# Substitutions in a nanobody against a polyhydroxyalkanoic acid system family protein

The target is a polyhydroxyalkanoic acid system family protein from uncultured Desulfobacter sp.

Target sequence: MADIDINKSHNLKISEARTRLEKMAGDLQARYGIKSAWTGNTATLSGTGLKKGRVELSDTAINVQITLGFLAKAMKGKVQEQVNMALDHALS

Starting nanobody, numbered sequentially along the chain: QVQLVESGGGLVQAGGSLRLSCAASGFTSDDYVMGWYRQAPGKEREFVAAIAWSSGTTYYADSVKGRFTISRDNAKNTVYLQMNSLKPEDTAVYYCAVILFLGPFGLKQKYYWGQGTQVTVSS

In silico complex, binder last:
Amino acid sequence: MADIDINKSHNLKISEARTRLEKMAGDLQARYGIKSAWTGNTATLSGTGLKKGRVELSDTAINVQITLGFLAKAMKGKVQEQVNMALDHALS
Amino acid sequence: QVQLVESGGGLVQAGGSLRLSCAASGFTSDDYVMGWYRQAPGKEREFVAAIAWSSGTTYYADSVKGRFTISRDNAKNTVYLQMNSLKPEDTAVYYCAVILFLGPFGLKQKYYWGQGTQVTVSS
Repeated sequence: MADIDINKSHNLKISEARTRLEKMAGDLQARYGIKSAWTGNTATLSGTGLKKGRVELSDTAINVQITLGFLAKAMKGKVQEQVNMALDHALS
Repeated sequence: QVQLVESGGGLVQAGGSLRLSCAASGFTSDDYVMGWYRQAPGKEREFVAAIAWSSGTTYYADSVKGRFTISRDNAKNTVYLQMNSLKPEDTAVYYCAVILFLGPFGLKQKYYWGQGTQVTVSS
């Protein structure tokens, strides 16, 4: 089970949603070192403190699943809050 | 400057108990985990137990669950490890650790270590 499982609806064309998410991912990589690797409309996330991360983009929604490293689970609430804020910003 | 002061190690017979303490100072964040690692001769340092400071959530290695209990005194910024039913394989140097979680996501980790305290369990 993922520590964080966020599902957000969107009303964008999937190509526009993909573009916004890639921009967000680039900003996160440049500023915080969180790496993303896209294949089609799915991305894997990695970085210090992450055991596993996955983003799935569909025509209607974005799903983000994150499994934190053992002790990084203590920061679950902060990570969830920040991911929600980032997604809200990107999809607005 | 982060400082960790450990105490409570010693020699004990198998089946006995010891209580370790660690007092931390020199940082102001609440985003941290405090706990214990141990290292036996010729082995890698391994996780024992930890407590998330703000939530009080506890974490234990499988090898110590049911025998060791971690607790805290928030006012003294001190963590305690009650070690019961000690076995010879618990013999190690026990290190207090503070892990600070930094950055906006709290994912950047910084470890601080105490000097270590010897625990020896005789058969």

Nothing here is measured; all structures and outcomes are computed predictions.

## Glu31 and His104

Problem: Does the nanobody hold the target more tightly after changing aspartate 31 to glutamate and proline 104 to histidine?

Solution: Seemingly not; its predicted grip loosens greatly. Originally, Asp31 in CDR1 lies against target Met75 and forms a salt bridge with target Lys78, while Pro104 in CDR3 rests on target Tyr32. The mutant cannot be placed reliably, so contacts cannot explain the loss. The starting sequence remains the working design.

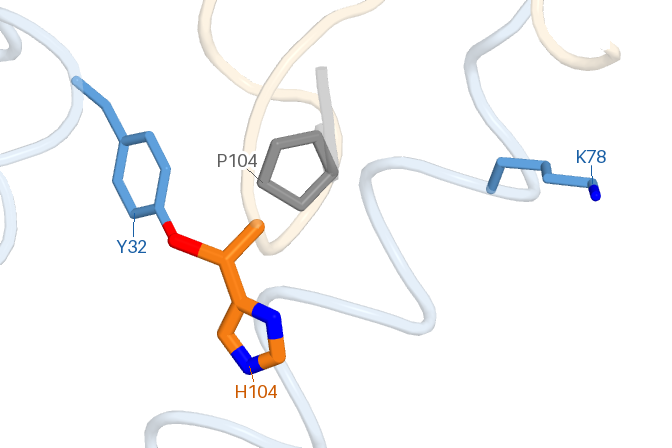
Proline 104 to histidine, with the old side chain gray, the new one orange, and target Tyr32 and Lys78 blue. Only one of the repeated predictions is pictured each time, with dashes for its possible hydrogen bonds; some don't hold up in repeat predictions, and the text doesn't count them.

## Glu31 and Phe59

Problem: How is binding affected by aspartate 31 to glutamate with tyrosine 59 to phenylalanine?

Solution: Positively, in the prediction. The longer Glu31 keeps the old contacts and adds packing against target Lys78. In CDR2, Tyr59 covers target Phe70 and Leu71, whereas Phe59 also reaches Lys73 and Ala74. Losing the hydroxyl may let the ring settle onto this largely nonpolar patch, though either substitution could be responsible. Both enter the working design.

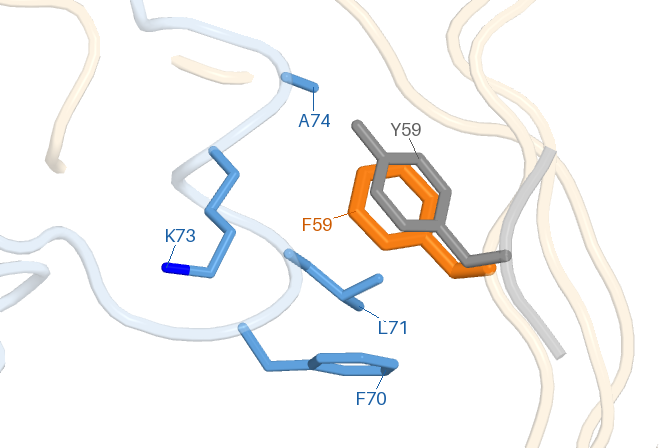
Tyrosine 59 to phenylalanine beside target Phe70, Leu71, Lys73 and Ala74.

## Asp31 and Val105

Problem: What is the expected affinity change for glutamate 31 to aspartate with phenylalanine 105 to valine?

Solution: A decrease is expected. Phe105 in CDR3 nestles among target Leu28, Tyr32, Ile34, Gln82 and Val83. Valine only grazes this pocket, probably being too small to fill it. Asp31 keeps the salt bridge to target Lys78 but gives up packing there, and binder Gly103 loses its backbone hydrogen bond to that lysine. Neither substitution is kept.

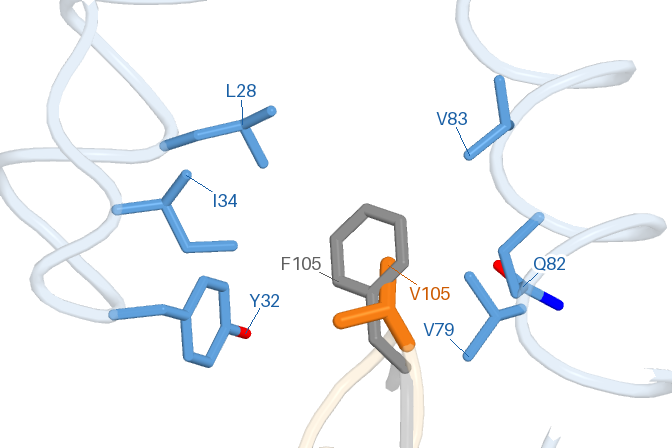
Phenylalanine 105 to valine among target Leu28, Tyr32, Ile34, Val79, Gln82 and Val83.

## Leu32 and His104

Problem: Does changing the binder's tyrosine 32 to leucine and proline 104 to histidine tighten its hold?

Solution: Seemingly yes, as modelled. Binder position 32, in CDR1, makes no lasting contact before or after. His104 retains proline's packing on target Tyr32, and its polar ring adds packing and a hydrogen bond with target Gln82, although Phe105 loses target Val83. Both substitutions are carried forward. His104 fares badly in the first mutant, which lacks Leu32 and Phe59, so its effect may depend on context.

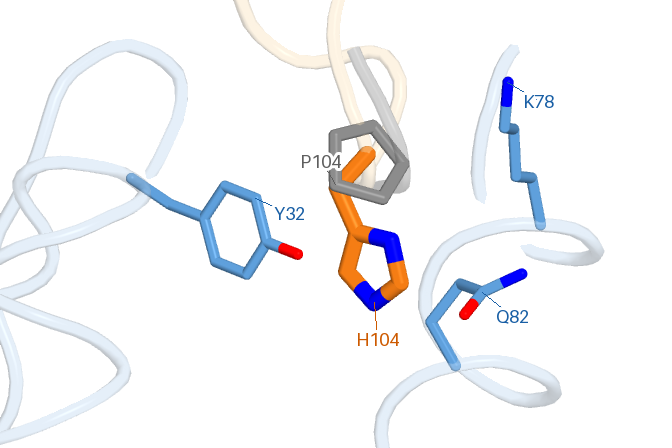
Proline 104 to histidine near target Tyr32, Lys78 and Gln82.

## Leu105 and Ile107

Problem: How does binding respond to phenylalanine 105 to leucine with leucine 107 to isoleucine?

Solution: Very negatively, by prediction. Leu105 keeps target Ile34 and Gln82 but loses Leu28 and Tyr32. In CDR3, Leu107 sits against target Gly49, Leu50 and Val79, while isoleucine meets Thr48 and Leu50. Binder Gly103 also loses its hydrogen bond. Both replacements are hydrophobic, suggesting that shape matters too. The working design stands.

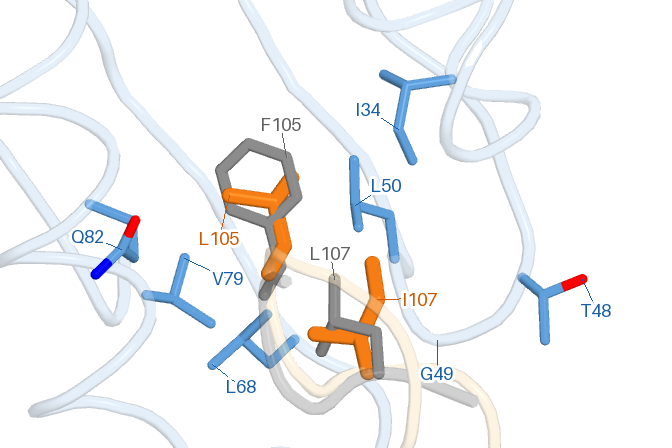
Phenylalanine 105 to leucine and leucine 107 to isoleucine, with target residues including Ile34, Thr48, Leu50, Val79 and Gln82.

## Tyr101 and Leu106

Problem: What affinity change is expected from phenylalanine 101 to tyrosine with glycine 106 to leucine?

Solution: A large predicted decrease. In the working design's CDR3, Phe101 presses on target Leu71, Ala72 and Met75, and Gly106 brushes target Met75 and Lys78. The mutant yields no trustworthy complex and is dropped. A hydroxyl on a nonpolar patch or crowding at position 106 could be the cause.

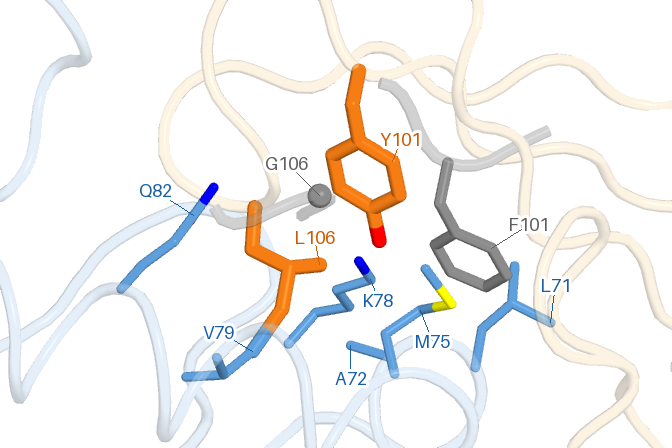
Glycine 106 to leucine and phenylalanine 101 to tyrosine, with target Leu71, Ala72, Met75, Lys78, Val79 and Gln82.

## Ser101 and Asn107

Problem: Does the mutant with phenylalanine 101 to serine and leucine 107 to asparagine hold on more tightly?

Solution: Seemingly not; its computed grip is far looser. Phe101's contacts around target Leu71 and Leu107's around target Leu50 vanish, neither new residue engages steadily, and the nanobody sits differently. These polar side chains probably cannot replace two hydrophobic anchors. Both are discarded.

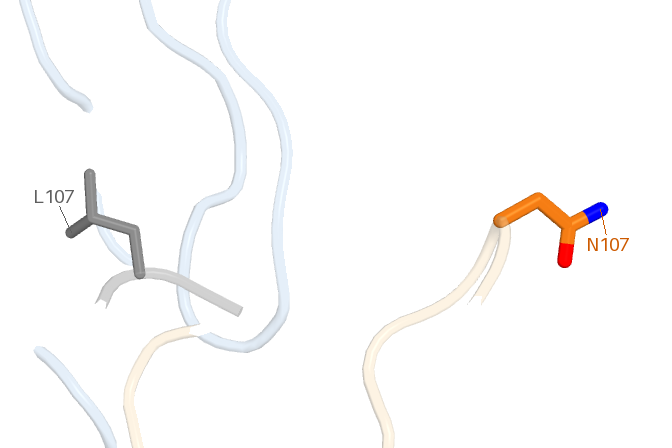
Leucine 107 to asparagine, with the old binder overlaid on the new pose and no target residue near enough to draw.

## Ile108 and Arg111

Problem: How is binding affected by lysine 108 to isoleucine with tyrosine 111 to arginine?

Solution: Positively, according to the model. Both positions lie in CDR3. Residue 108 has no persistent target contact in either form, Arg111 gives up tyrosine's faint touch on target Leu71, and binder Gly103 loses its hydrogen bond to target Lys78. The contacts do not explain the gain. Both substitutions join the working design.

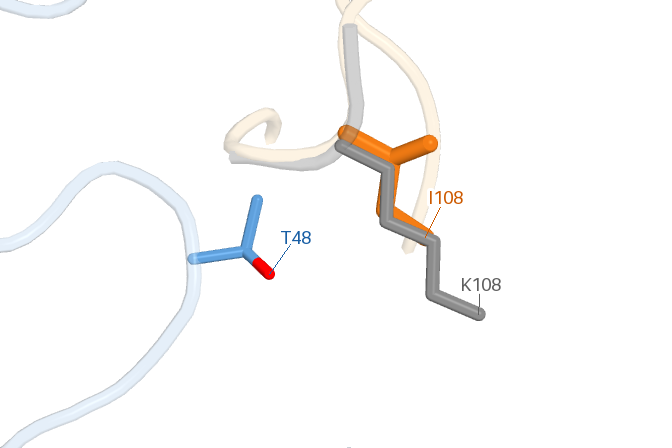
Lysine 108 to isoleucine, shown with target Thr48.

## Tyr101 and Glu104

Problem: What is the expected affinity change for phenylalanine 101 to tyrosine with histidine 104 to glutamate?

Solution: A steep decrease is predicted. Tyr101 trades packing on target Leu71 for a hydrogen bond to its backbone. Glu104 loses histidine's hydrogen bond to target Gln82 but gains a salt bridge with target Arg31 and hydrogen bonds with target Tyr32. Binder Gly103 regains its bond, and Phe105 again meets target Val83. The added contacts do not account for the result; perhaps burying polar groups costs more than they repay. The mutant is set aside.

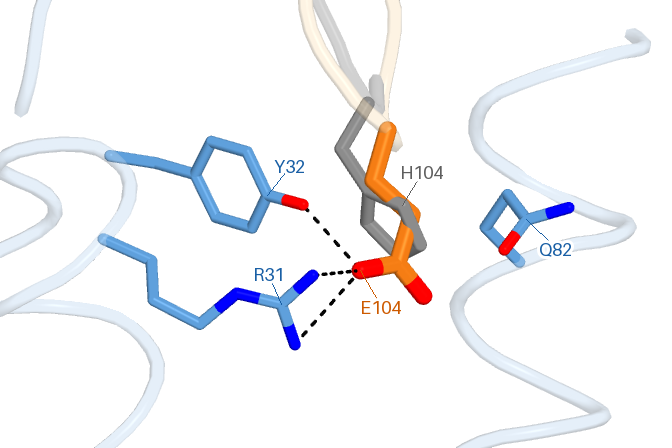
Histidine 104 to glutamate beside target Arg31, Tyr32 and Gln82.

## Tyr101 and Tyr105

Problem: Is the hold tighter with phenylalanine 101 to tyrosine and phenylalanine 105 to tyrosine?

Solution: Seemingly not; the modelled grip weakens sharply. Phe101 normally covers the target's Leu71 patch, and Phe105 meets target Leu28, Tyr32 and Gln82. Hydroxyls may be unwelcome in these mostly nonpolar sites, but the mutant's placement is too uncertain to tell. Neither substitution is retained.

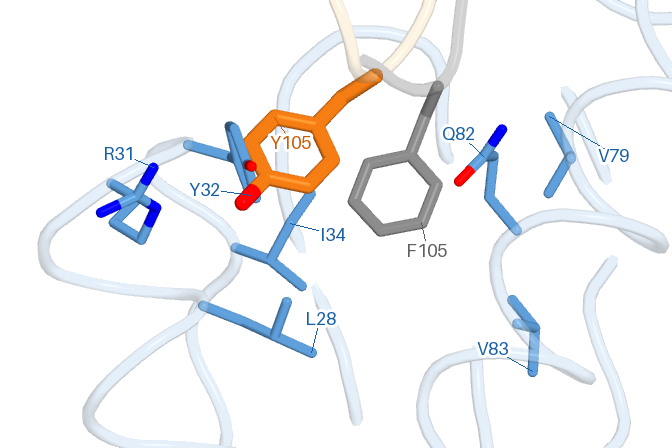
Phenylalanine 105 to tyrosine, overlaid on the earlier pose, with target residues including Leu28, Tyr32 and Gln82.

## Trp105 and Ser106

Problem: How does binding respond to phenylalanine 105 to tryptophan with glycine 106 to serine?

Solution: Very negatively, as computed. Trp105 keeps target Leu28 and Tyr32 and gains Ile34 and Val83, but leaves Gln82. Ser106 lacks glycine's light contacts. Meanwhile His104 parts from target Gln82, and Leu107 from target Leu50. A bulkier ring or the loss of glycine's flexibility may distort the loop. The working design is unchanged.

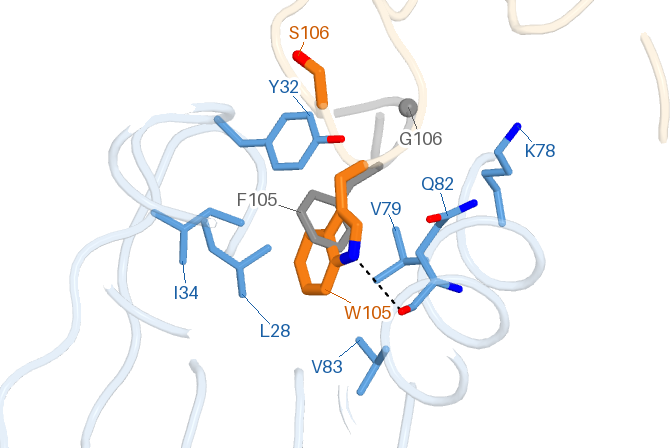
Phenylalanine 105 to tryptophan and glycine 106 to serine, with target residues including Leu28, Tyr32, Ile34, Gln82 and Val83.

## Ser101 and Ser103

Problem: What should happen to affinity with phenylalanine 101 to serine and glycine 103 to serine?

Solution: A large decrease is predicted, with no dependable binding geometry. Ser101 removes the ring that covers target Leu71, Ala72 and Met75, a plausible cause. Gly103 only skims target Lys78, but replacing it might also restrict the loop. Neither substitution goes forward.

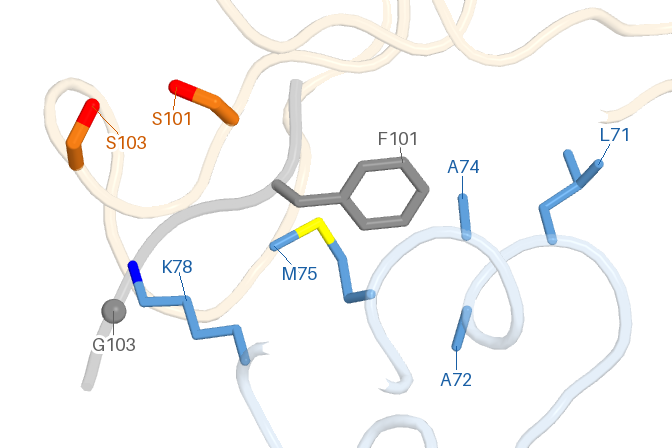
Phenylalanine 101 to serine and glycine 103 to serine, overlaid on the earlier pose, with target Leu71, Ala72, Ala74, Met75 and Lys78.

## Arg31 and Leu50

Problem: Does the binder grip more tightly after changing its glutamate 31 to arginine and alanine 50 to leucine?

Solution: Seemingly not; its predicted hold is much weaker. Arg31 still lies against target Met75 and Lys78, but the salt bridge gives way to neighbouring positive charges. In CDR2, Leu50 merely grazes target Leu71, as alanine does. Framework Phe47 and CDR2 Phe59 both lose that leucine, and Phe59 loses target Lys73, although Phe101 gains target Ala74. Repulsion and crowding may both contribute, and the mutant is dropped.

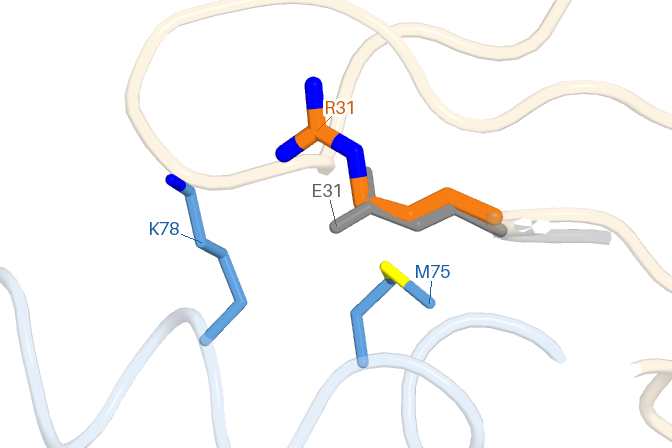
Glutamate 31 to arginine beside target Met75 and Lys78.

## Leu101 and Arg106

Problem: How is binding affected by phenylalanine 101 to leucine with glycine 106 to arginine?

Solution: Very negatively, in the model, which finds no convincing arrangement. Leucine may cover the target's Leu71 patch less fully than a ring, while arginine could bring bulk and positive charge near target Lys78, which Gly106 lightly touches. The working design stays.

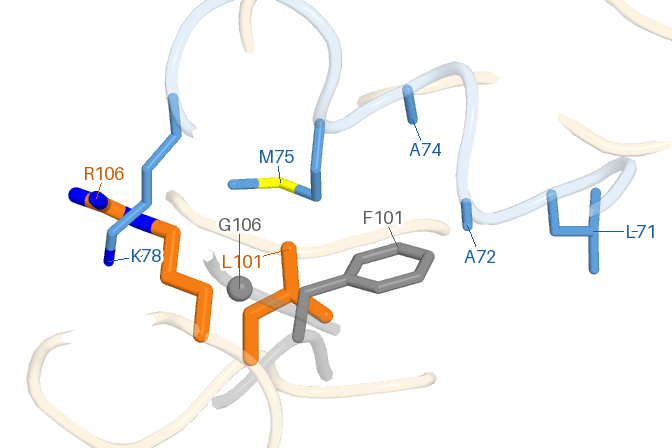
Phenylalanine 101 to leucine and glycine 106 to arginine, overlaid on the earlier pose, with target Leu71, Ala72, Ala74, Met75 and Lys78.

## Phe52 and Leu101

Problem: What is the expected affinity change for alanine 52 to phenylalanine with phenylalanine 101 to leucine?

Solution: A large computed decrease. Ala52 in CDR2 just reaches target Ala74, and a ring there may not fit, or may fail to replace the one removed from beside target Met75. Without a reliable complex, this remains conjecture. Neither substitution is kept.

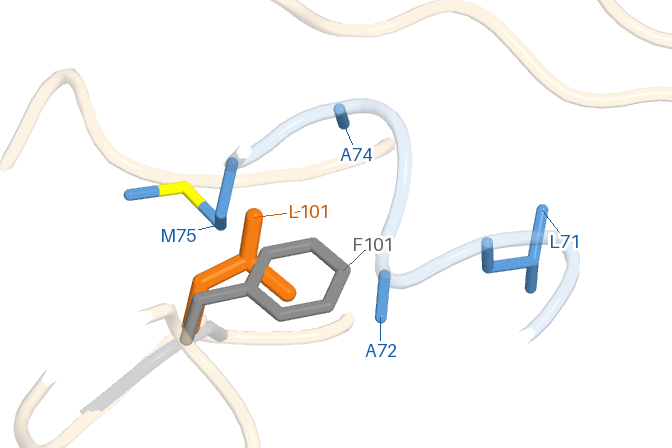
Phenylalanine 101 to leucine, overlaid on the earlier pose, with target Leu71, Ala72, Ala74 and Met75.

## Pro52 and Tyr107

Problem: Does the mutant with alanine 52 to proline and leucine 107 to tyrosine hold on more tightly?

Solution: Seemingly not; its predicted grip loosens greatly and its position is uncertain. Proline could strain the binder's backbone near target Ala74, and tyrosine may be too large for leucine's place against target Gly49, Leu50 and Val79. Both are left out.

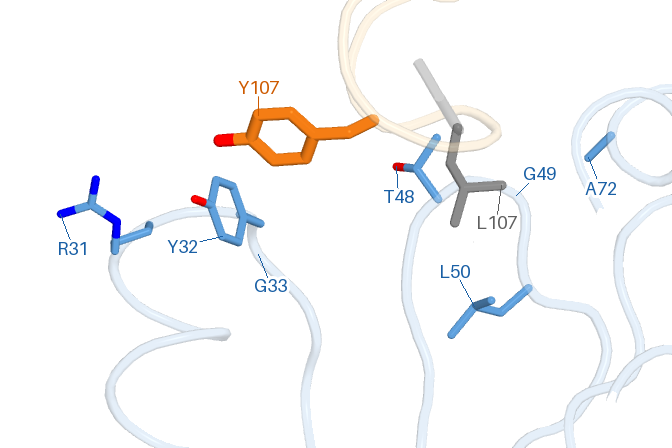
Leucine 107 to tyrosine, overlaid on the earlier pose, with target residues including Tyr32, Thr48, Gly49 and Leu50.

## Tyr59 and Ala104

Problem: How does binding respond to phenylalanine 59 to tyrosine with histidine 104 to alanine?

Solution: Very negatively, by prediction. Tyr59 loses target Leu71 and only brushes Phe70, Lys73 and Ala74. Ala104 keeps target Tyr32 but loses the packing and hydrogen bond with Gln82, while Phe105 picks up target Val79. This fits a contribution from Phe59, His104 or both, and the working design retains them.

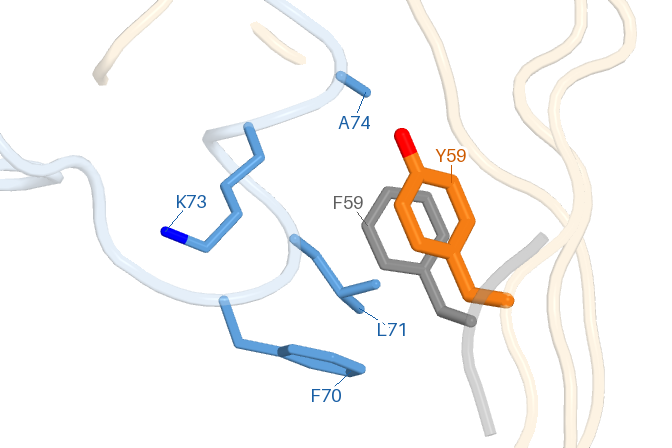
Phenylalanine 59 to tyrosine beside target Phe70, Leu71, Lys73 and Ala74.

## The resulting design and the target's preferences

The best design overall carries aspartate 31 to glutamate, tyrosine 32 to leucine, tyrosine 59 to phenylalanine, proline 104 to histidine, lysine 108 to isoleucine and tyrosine 111 to arginine. It is predicted to be far better than the start, with a confidently modelled interface.

Final sequence: QVQLVESGGGLVQAGGSLRLSCAASGFTSDELVMGWYRQAPGKEREFVAAIAWSSGTTFYADSVKGRFTISRDNAKNTVYLQMNSLKPEDTAVYYCAVILFLGHFGLIQKRYWGQGTQVTVSS

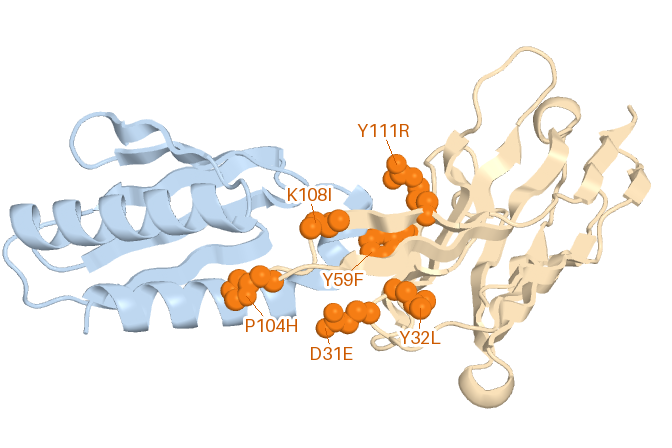
The final complex, with the target pale blue, the binder pale orange and side chains that differ from the start as orange spheres.

The predictions favor a closely fitted hydrophobic interface. Binder phenylalanines 47, 59 and 101 cover the target's helical stretch from Phe70 to Met75, Phe105 sits against target Leu28, Tyr32 and Gln82, and Leu107 meets target Gly49, Leu50 and Val79. Alongside these, they favor an acidic residue at 31 facing target Lys78 and a histidine at 104 that hydrogen bonds to target Gln82. Binder Leu32, Ile108 and Arg111 accompany gains without steady contacts of their own.

The predictions disfavor shrinking or adding hydroxyls to the rings at 101 and 105, enlarging the one at 105, replacing Leu107, putting positive charge near target Lys78, and adding bulk at binder Ala50, Ala52, Gly103 or Gly106. Because every mutant pairs two substitutions, each preference at a single position remains an inference.